Client: My target is a bacterial zinc ribbon domain-containing protein. The site spans several strands and their neighbouring loops.

Target sequence: MKLENRKQCPYCAEIIDNKAIICKYCQSIIGGGSVEKAGALVRVRVKTYEKIYSGDIFVPQHLDRVSDVINDSRHFIILINAKEESKTTDTPVGFLAINKTIIEWVRLIGT

Starting helical minibinder: MSKRRKKLLKVMYEEAKKVKSKKKRKKFLKIAKQMERNLKALEEFAKKHLSEEDYEDYLAGLVLASLRQLMEVIPEDEVQKIKRKLYKILEEN

A model of the two together, with the target as the first chain:
Amino acid sequence: MKLENRKQCPYCAEIIDNKAIICKYCQSIIGGGSVEKAGALVRVRVKTYEKIYSGDIFVPQHLDRVSDVINDSRHFIILINAKEESKTTDTPVGFLAINKTIIEWVRLIGT
Amino acid sequence: MSKRRKKLLKVMYEEAKKVKSKKKRKKFLKIAKQMERNLKALEEFAKKHLSEEDYEDYLAGLVLASLRQLMEVIPEDEVQKIKRKLYKILEEN
Repeated sequence: MKLENRKQCPYCAEIIDNKAIICKYCQSIIGGGSVEKAGALVRVRVKTYEKIYSGDIFVPQHLDRVSDVINDSRHFIILINAKEESKTTDTPVGFLAINKTIIEWVRLIGT
Repeated sequence: MSKRRKKLLKVMYEEAKKVKSKKKRKKFLKIAKQMERNLKALEEFAKKHLSEEDYEDYLAGLVLASLRQLMEVIPEDEVQKIKRKLYKILEEN
């Protein structure tokens, strides 16, 4: 009975409300007509040579996970709501495009 | 690029006016202003570096990011109404 009120998000596999149109875990838009170009936003930490950033990386609906975005033919990743991390404070950056060639590692940091 | 940005922001600012709580309305307006900055940044980046298809993907992501922030400010059913208006604009090309 209560299982009918739940469903699995097709992008992140977390259990969500059956009526949800936005996954509270990965923020993808689930189901529905003209919005099928949506995907998921996943919080990541990205190390470049000199700096560490955190932000939301967009995973388009035709890709399954962050590693697919990192390994695709696009030259950049784009972080939204990004910030530069430091030992004392984090500095908001907002929109940040990073050339993949300067990335040392990417780590998921959850929702 | 700029025509759709203006339509998207018009929806955001019009919906913000409907929020009765002054505190929540201010949060909504902050979200709309951040969306505006992000949209402008994406447009400038896209002119130099993105195909039209890639631009469209990232545009949808920015709208999603704003909708996610709104879920913390207004009820989900109100966010769903806003989502439908914004995504209709995205589909107009």

Consultant: The structures and binding outcomes we discuss all come from a predictive model, not from measurement. Each mutant of the binder is compared with the working design, meaning the best so far.

Client: What happens with p.Leu42Val and p.Ala60Ser?

Consultant: Leu42, in helix 2, rests against target Phe95, while Ala60, in helix 3, grazes target Lys37. Predicted affinity decreases sharply. The mutant has no reliable bound arrangement, so contacts cannot tell us which mutation matters.

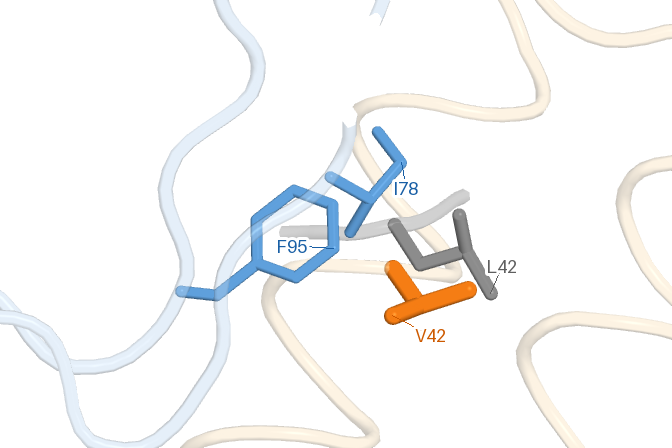
The p.Leu42Val site beside target Ile78 and Phe95, with the old side chain gray, the new one orange and target residues blue. Throughout, dashed lines are the polar contacts of just the one model drawn; a bond that most other predictions lack is treated as absent in the text.

Client: And p.Tyr58Ala with p.Lys83Ala?

Consultant: Tyr58, in helix 3, meets target Ile78; Lys83, in helix 4, meets target Ile21 and Ile29. This mutant is predicted to bind far better and becomes the working design. Ala58 keeps its partner, Ala83 meets target Ile22, and helix 3 gains contacts with target Ile22, Lys24 and Phe58. Smaller side chains may let the helices settle closer, though neither mutation can be credited alone.

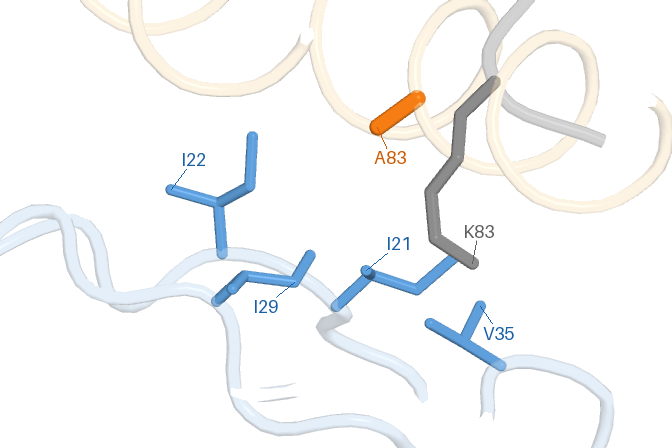
The p.Lys83Ala site among target Ile21, Ile22 and Ile29.

Client: How about p.Glu56Lys and p.Leu62Ser?

Consultant: In helix 3, Glu56 forms a salt bridge with target Lys37, and Leu62 contacts target Ile80. Predicted affinity is essentially unchanged, so neither is kept. Both new residues only brush those partners, but binder Asp57 takes over the bridge, perhaps compensating.

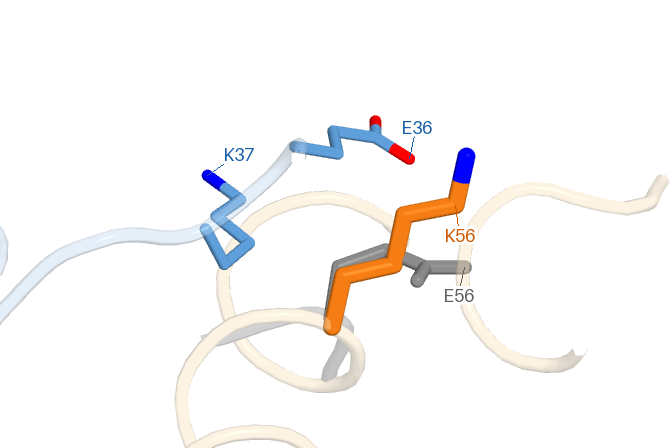
The p.Glu56Lys site beside target Glu36 and Lys37.

Client: What do p.Ala60Tyr and p.Gly61Asn do?

Consultant: Ala60 now lies against target Lys37 and Phe58; Gly61 skims target Leu41, Phe58 and Ile80. The pair is expected to hurt badly. Tyr60 touches target Ile29 and Lys37, and Asn61 target Phe58, but binder Ala58, Leu64 and Ala83 each lose a contact. The combined bulk may wedge helix 3 away.

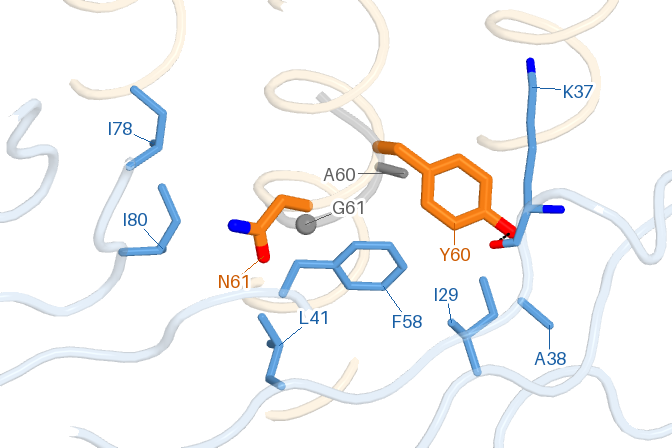
Mutations p.Ala60Tyr and p.Gly61Asn near target Ile29, Lys37 and Phe58.

Client: What about p.Leu62Gln plus p.Ala83Gly?

Consultant: Leu62 and Ala83 touch target Ile80 and Ile22, respectively. Predicted binding holds steady, and the working design stays. Gln62 and Gly83 make only faint contact, while binder Asn38 and Leu50 reach target Gly94 and Ile78, possibly offsetting the loss.

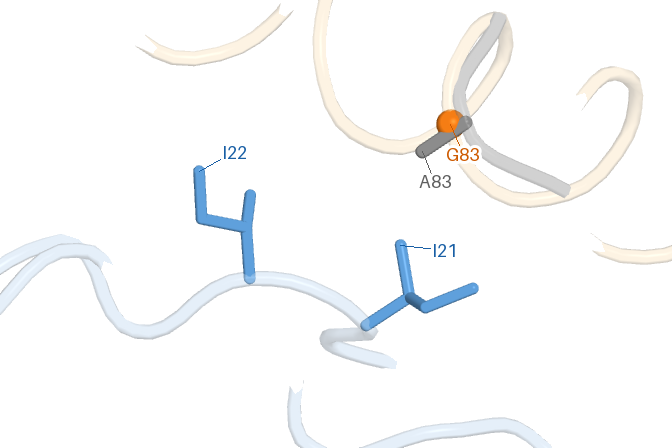
The p.Ala83Gly site beside target Ile21 and Ile22.

Client: And p.Phe45Tyr with p.Tyr87Gly?

Consultant: Phe45, in helix 2, nestles among target Phe76, Phe95 and Ala97. Tyr87, in helix 4, covers target Ile29, Val35 and Lys37. These mutations are predicted to weaken binding greatly. Tyr45 retains only target Phe95, and Gly87 scarcely reaches target Val35. A hydroxyl may suit that oily patch poorly, while glycine gives up a whole ring's packing.

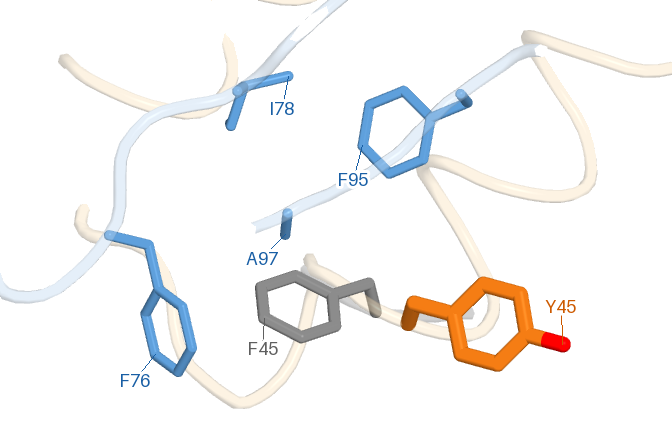
The p.Phe45Tyr site among target Phe76, Phe95 and Ala97.

Client: How do p.Met71Asp and p.Gln80Ala fare?

Consultant: Met71, in helix 3, leans on target Lys24. Gln80, in helix 4, touches target Ala20 and hydrogen-bonds to the target backbone at Ile21 and Ile22. Predicted affinity decreases steeply. Asp71 finds no stable partner and Ala80 loses those bonds, probably loosening the hold on this loop.

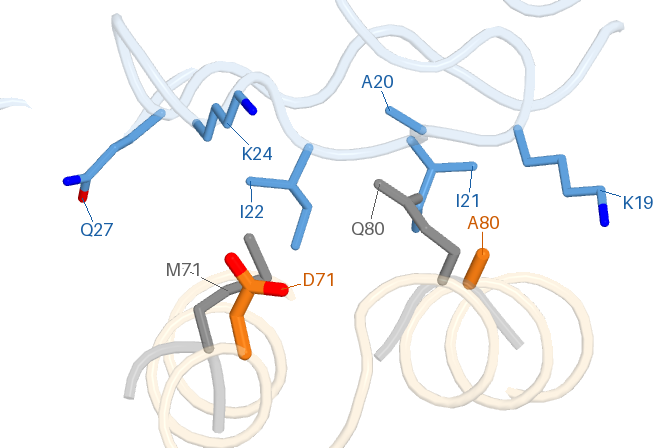
Mutations p.Met71Asp and p.Gln80Ala near target Ile21, Ile22 and Lys24.

Client: What of p.His49Ile and p.Glu53Tyr?

Consultant: His49, in helix 2, contacts target Phe76; Glu53, in helix 3, just reaches target Arg74. The mutant is predicted to bind much worse. Both replacements keep similar contacts, so the interface offers no clear explanation.

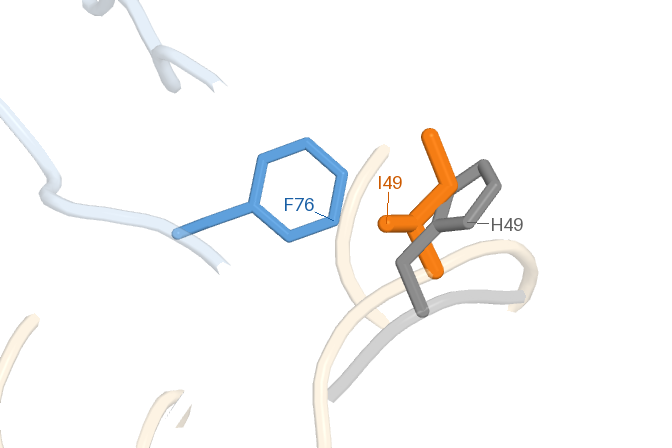
The p.His49Ile site beside target Phe76.

Client: And p.Leu64Tyr with p.Arg68Thr?

Consultant: Both sit in helix 3. Leu64 fits among target Ile29, Ala40, Leu41 and Phe58; Arg68 touches target Leu41 and hydrogen-bonds to target Gln27. The pair is expected to reduce affinity greatly. Tyr64 bonds to the backbone of target Gln27 but leaves target Ala40 and Phe58, and Thr68 loses arginine's hydrogen bond. The ring may fit poorly where leucine sits.

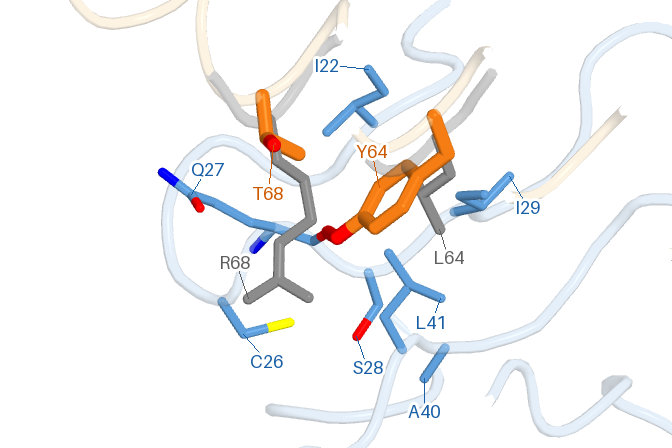
Mutations p.Leu64Tyr and p.Arg68Thr near target Gln27, Ile29 and Leu41.

Client: What follows from p.Asn38Ser and p.Phe45Val?

Consultant: Asn38, in helix 2, hydrogen-bonds to the backbone of target Phe95, and Phe45 contacts target Phe76, Phe95 and Ala97. Predicted affinity decreases. Ser38 loses the bond and Val45 only skims the patch, suggesting that both are too short.

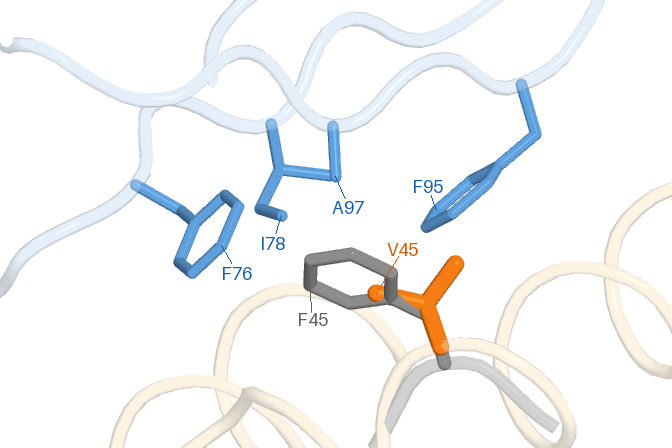
The p.Phe45Val site among target Phe76, Phe95 and Ala97.

Client: How about p.Glu56Met and p.Leu67Ser?

Consultant: Glu56 pairs with target Lys37, and Leu67, further along helix 3, touches target Ile22. No real change in affinity is expected, and neither is carried forward. Both contacts fade, but new salt bridges may compensate, from binder Asp57 and Glu76 to target Lys37 and Lys24, respectively.

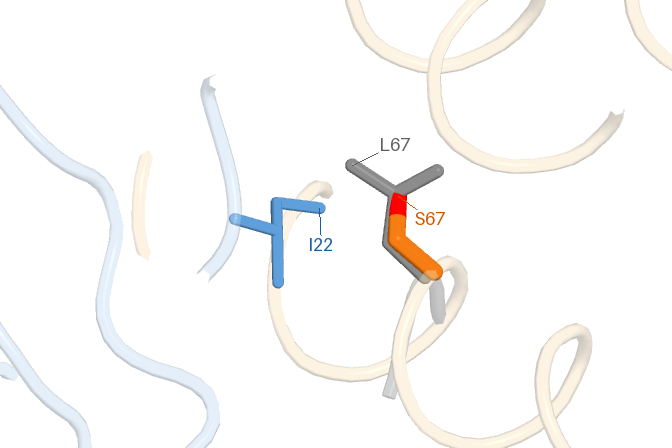
The p.Leu67Ser site beside target Ile22.

Client: And p.Asn38Asp plus p.Leu64Lys?

Consultant: Asn38 bonds to the backbone of target Phe95, while Leu64 occupies the nonpolar patch around target Leu41. This combination is predicted to weaken binding severely. Asp38 preserves its bond, but Lys64 leaves target Ala40 and Phe58 for the backbone of target Gln27. Placing a charge on that patch is probably costly, despite new salt bridges elsewhere.

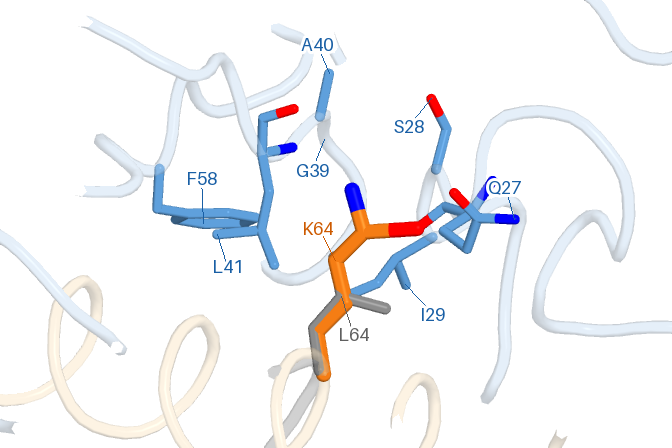
The p.Leu64Lys site among target Gln27, Ala40, Leu41 and Phe58.

Client: What do p.Leu64Val and p.Glu91Leu do?

Consultant: Leu64 fills that same patch. Glu91, in helix 4, touches target Ser34 and hydrogen-bonds to the target backbone at Val35 and Glu36. The mutant is predicted to bind worse. Val64 reaches only target Ile29 and Leu41; Leu91 touches target Glu36 and Lys37 without those bonds. Either loss could be responsible.

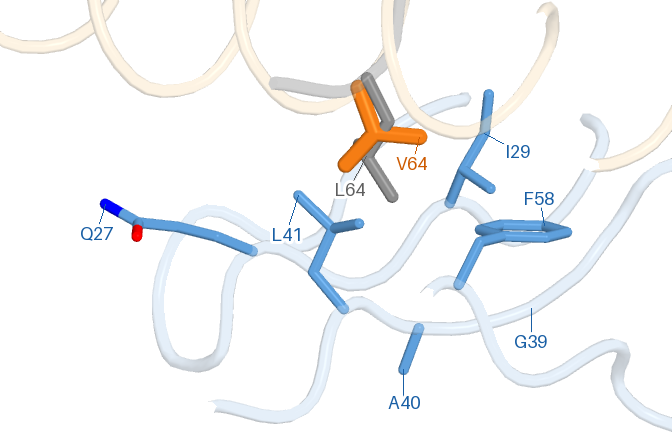
The p.Leu64Val site among target Ile29, Ala40, Leu41 and Phe58.

Client: What about p.His49Trp with p.Gln80Met?

Consultant: His49 rests on target Phe76, and Gln80 bonds to the backbone of target Ile21 and Ile22. These mutations are expected to hurt. Trp49 keeps its partner, whereas Met80 merely lies against target Ile22. Losing the amide's hydrogen bonds is a plausible cause.

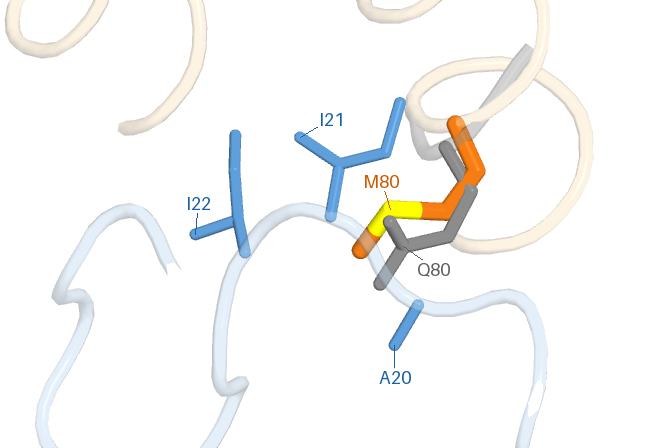
The p.Gln80Met site beside target Ala20, Ile21 and Ile22.

Client: And p.Leu62Val with p.Val79Ile?

Consultant: Leu62 contacts target Ile80, and Val79, in helix 4, grazes target Ile22. Predicted affinity increases, making this the working design. Both positions keep similar contacts. Elsewhere, binder Phe45 regains target Ile78, binder Met71 reaches target Gln27, and binder Glu76 bridges to target Lys24, although some packing on target Ile22 goes. The pair may subtly reseat the helices.

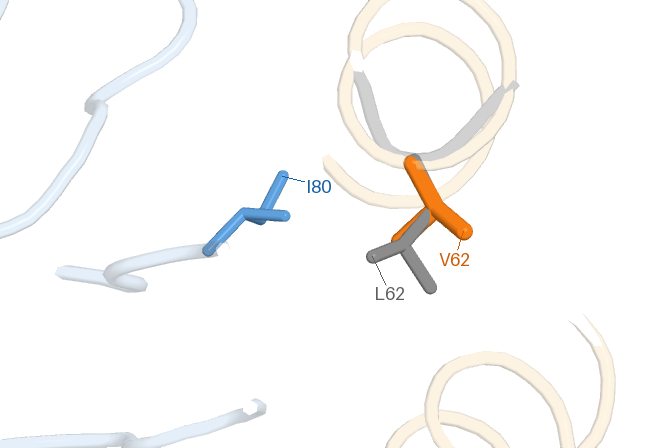
The p.Leu62Val site beside target Ile80.

Client: How do p.Phe45Asn and p.Glu76Leu fare?

Consultant: Phe45 now contacts target Phe76, Ile78, Phe95 and Ala97; Glu76, in helix 4, has its bridge to target Lys24. A large decrease in affinity is predicted. Asn45 retains only target Phe95, and Leu76 touches the lysine without pairing charges. Lost hydrophobic coverage and lost attraction probably both contribute.

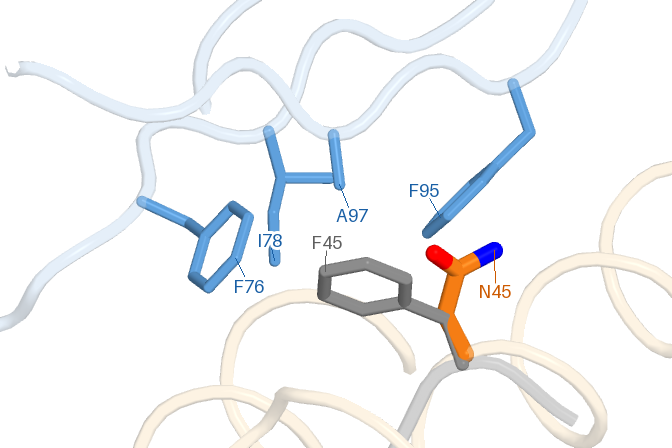
The p.Phe45Asn site among target Phe76, Ile78, Phe95 and Ala97.

Client: What happens with p.Asp54Met and p.Ala60Met?

Consultant: In helix 3, Asp54 forms a salt bridge with target Arg74, and Ala60 touches target Phe58. The mutant is predicted to bind about equally well and is not kept. Met54 spreads across target Arg74, Phe76, Ile77 and Ile78, and Met60 adds target Lys37. This packing, with binder Glu53 now bridging to the arginine, may balance the lost charge.

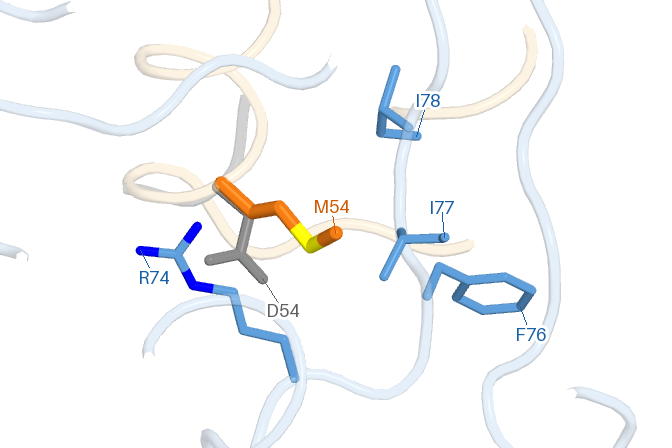
The p.Asp54Met site beside target Arg74, Phe76, Ile77 and Ile78.

Client: And p.Glu76Leu plus p.Glu91Met?

Consultant: Glu76 pairs with target Lys24, while Glu91 bonds to the backbone of target Val35 and Glu36. Together the mutations are expected to reduce affinity. Leu76 still touches the lysine and Met91 meets target Ser34 and Glu36, but packing apparently cannot replace the polar interactions.

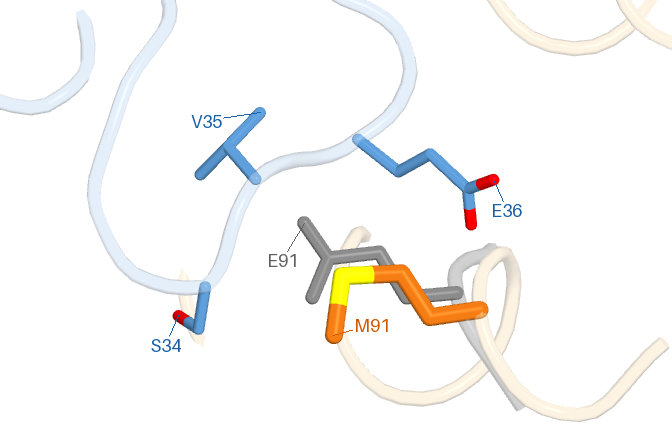
The p.Glu91Met site beside target Ser34, Val35 and Glu36.

Client: What about p.Asn38Lys with p.Leu64Tyr?

Consultant: Asn38 now only brushes the area around target Asn81 and Phe95. Leu64 contacts target Ile22, Ile29, Ala40, Leu41 and Phe58. The mutant is predicted to bind far worse. Lys38 hydrogen-bonds to target Asn81 and Tyr64 to the backbone of target Gln27, but Tyr64 loses target Ile22 and Ala40, and binder Phe45 loses target Ile78. The new bonds seem not to repay the disturbed packing.

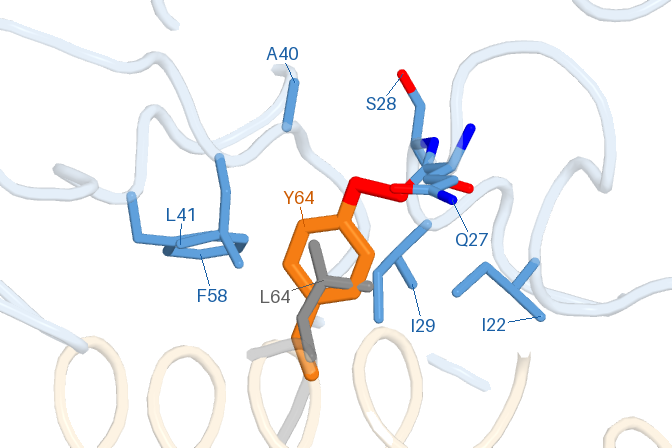
The p.Leu64Tyr site among target Ile22, Gln27, Ala40 and Phe58.

Client: Which design comes out best overall?

Consultant: The one carrying p.Tyr58Ala, p.Leu62Val, p.Val79Ile and p.Lys83Ala, which is predicted to bind far better than the start, with a confidently modelled interface.

Its sequence: MSKRRKKLLKVMYEEAKKVKSKKKRKKFLKIAKQMERNLKALEEFAKKHLSEEDYEDALAGVVLASLRQLMEVIPEDEIQKIARKLYKILEEN

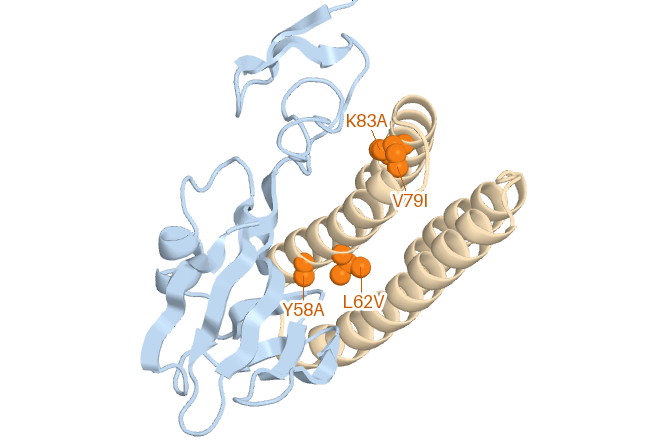
The whole final complex, with the target pale blue, the binder pale orange and side chains that differ from the start as orange spheres.

Client: So what does this target want from a binder?

Consultant: The predictions favor two hydrophobic anchors: phenylalanine at binder position 45, against target Phe76, Ile78 and Phe95, and leucine at 64, against target Ile29, Ala40, Leu41 and Phe58. Around them, they favor binder Gln80 and Glu91 for bonds to loop backbone, and binder Glu76 opposite target Lys24. Alanines at binder positions 58 and 83 are favored together, as are Val62 and Ile79.

Because mutations come in pairs, individual roles remain inferences. On that footing, binder Leu42, His49, Gly61, Arg68, Met71 and Tyr87 look worth keeping, while positions 54, 56, 62 and 67 appear more tolerant. The predictions argue against shrinking either anchor or making it polar, enlarging positions 60 and 61 together, and trading the hydrogen bonds to the target's loops for nonpolar contact alone.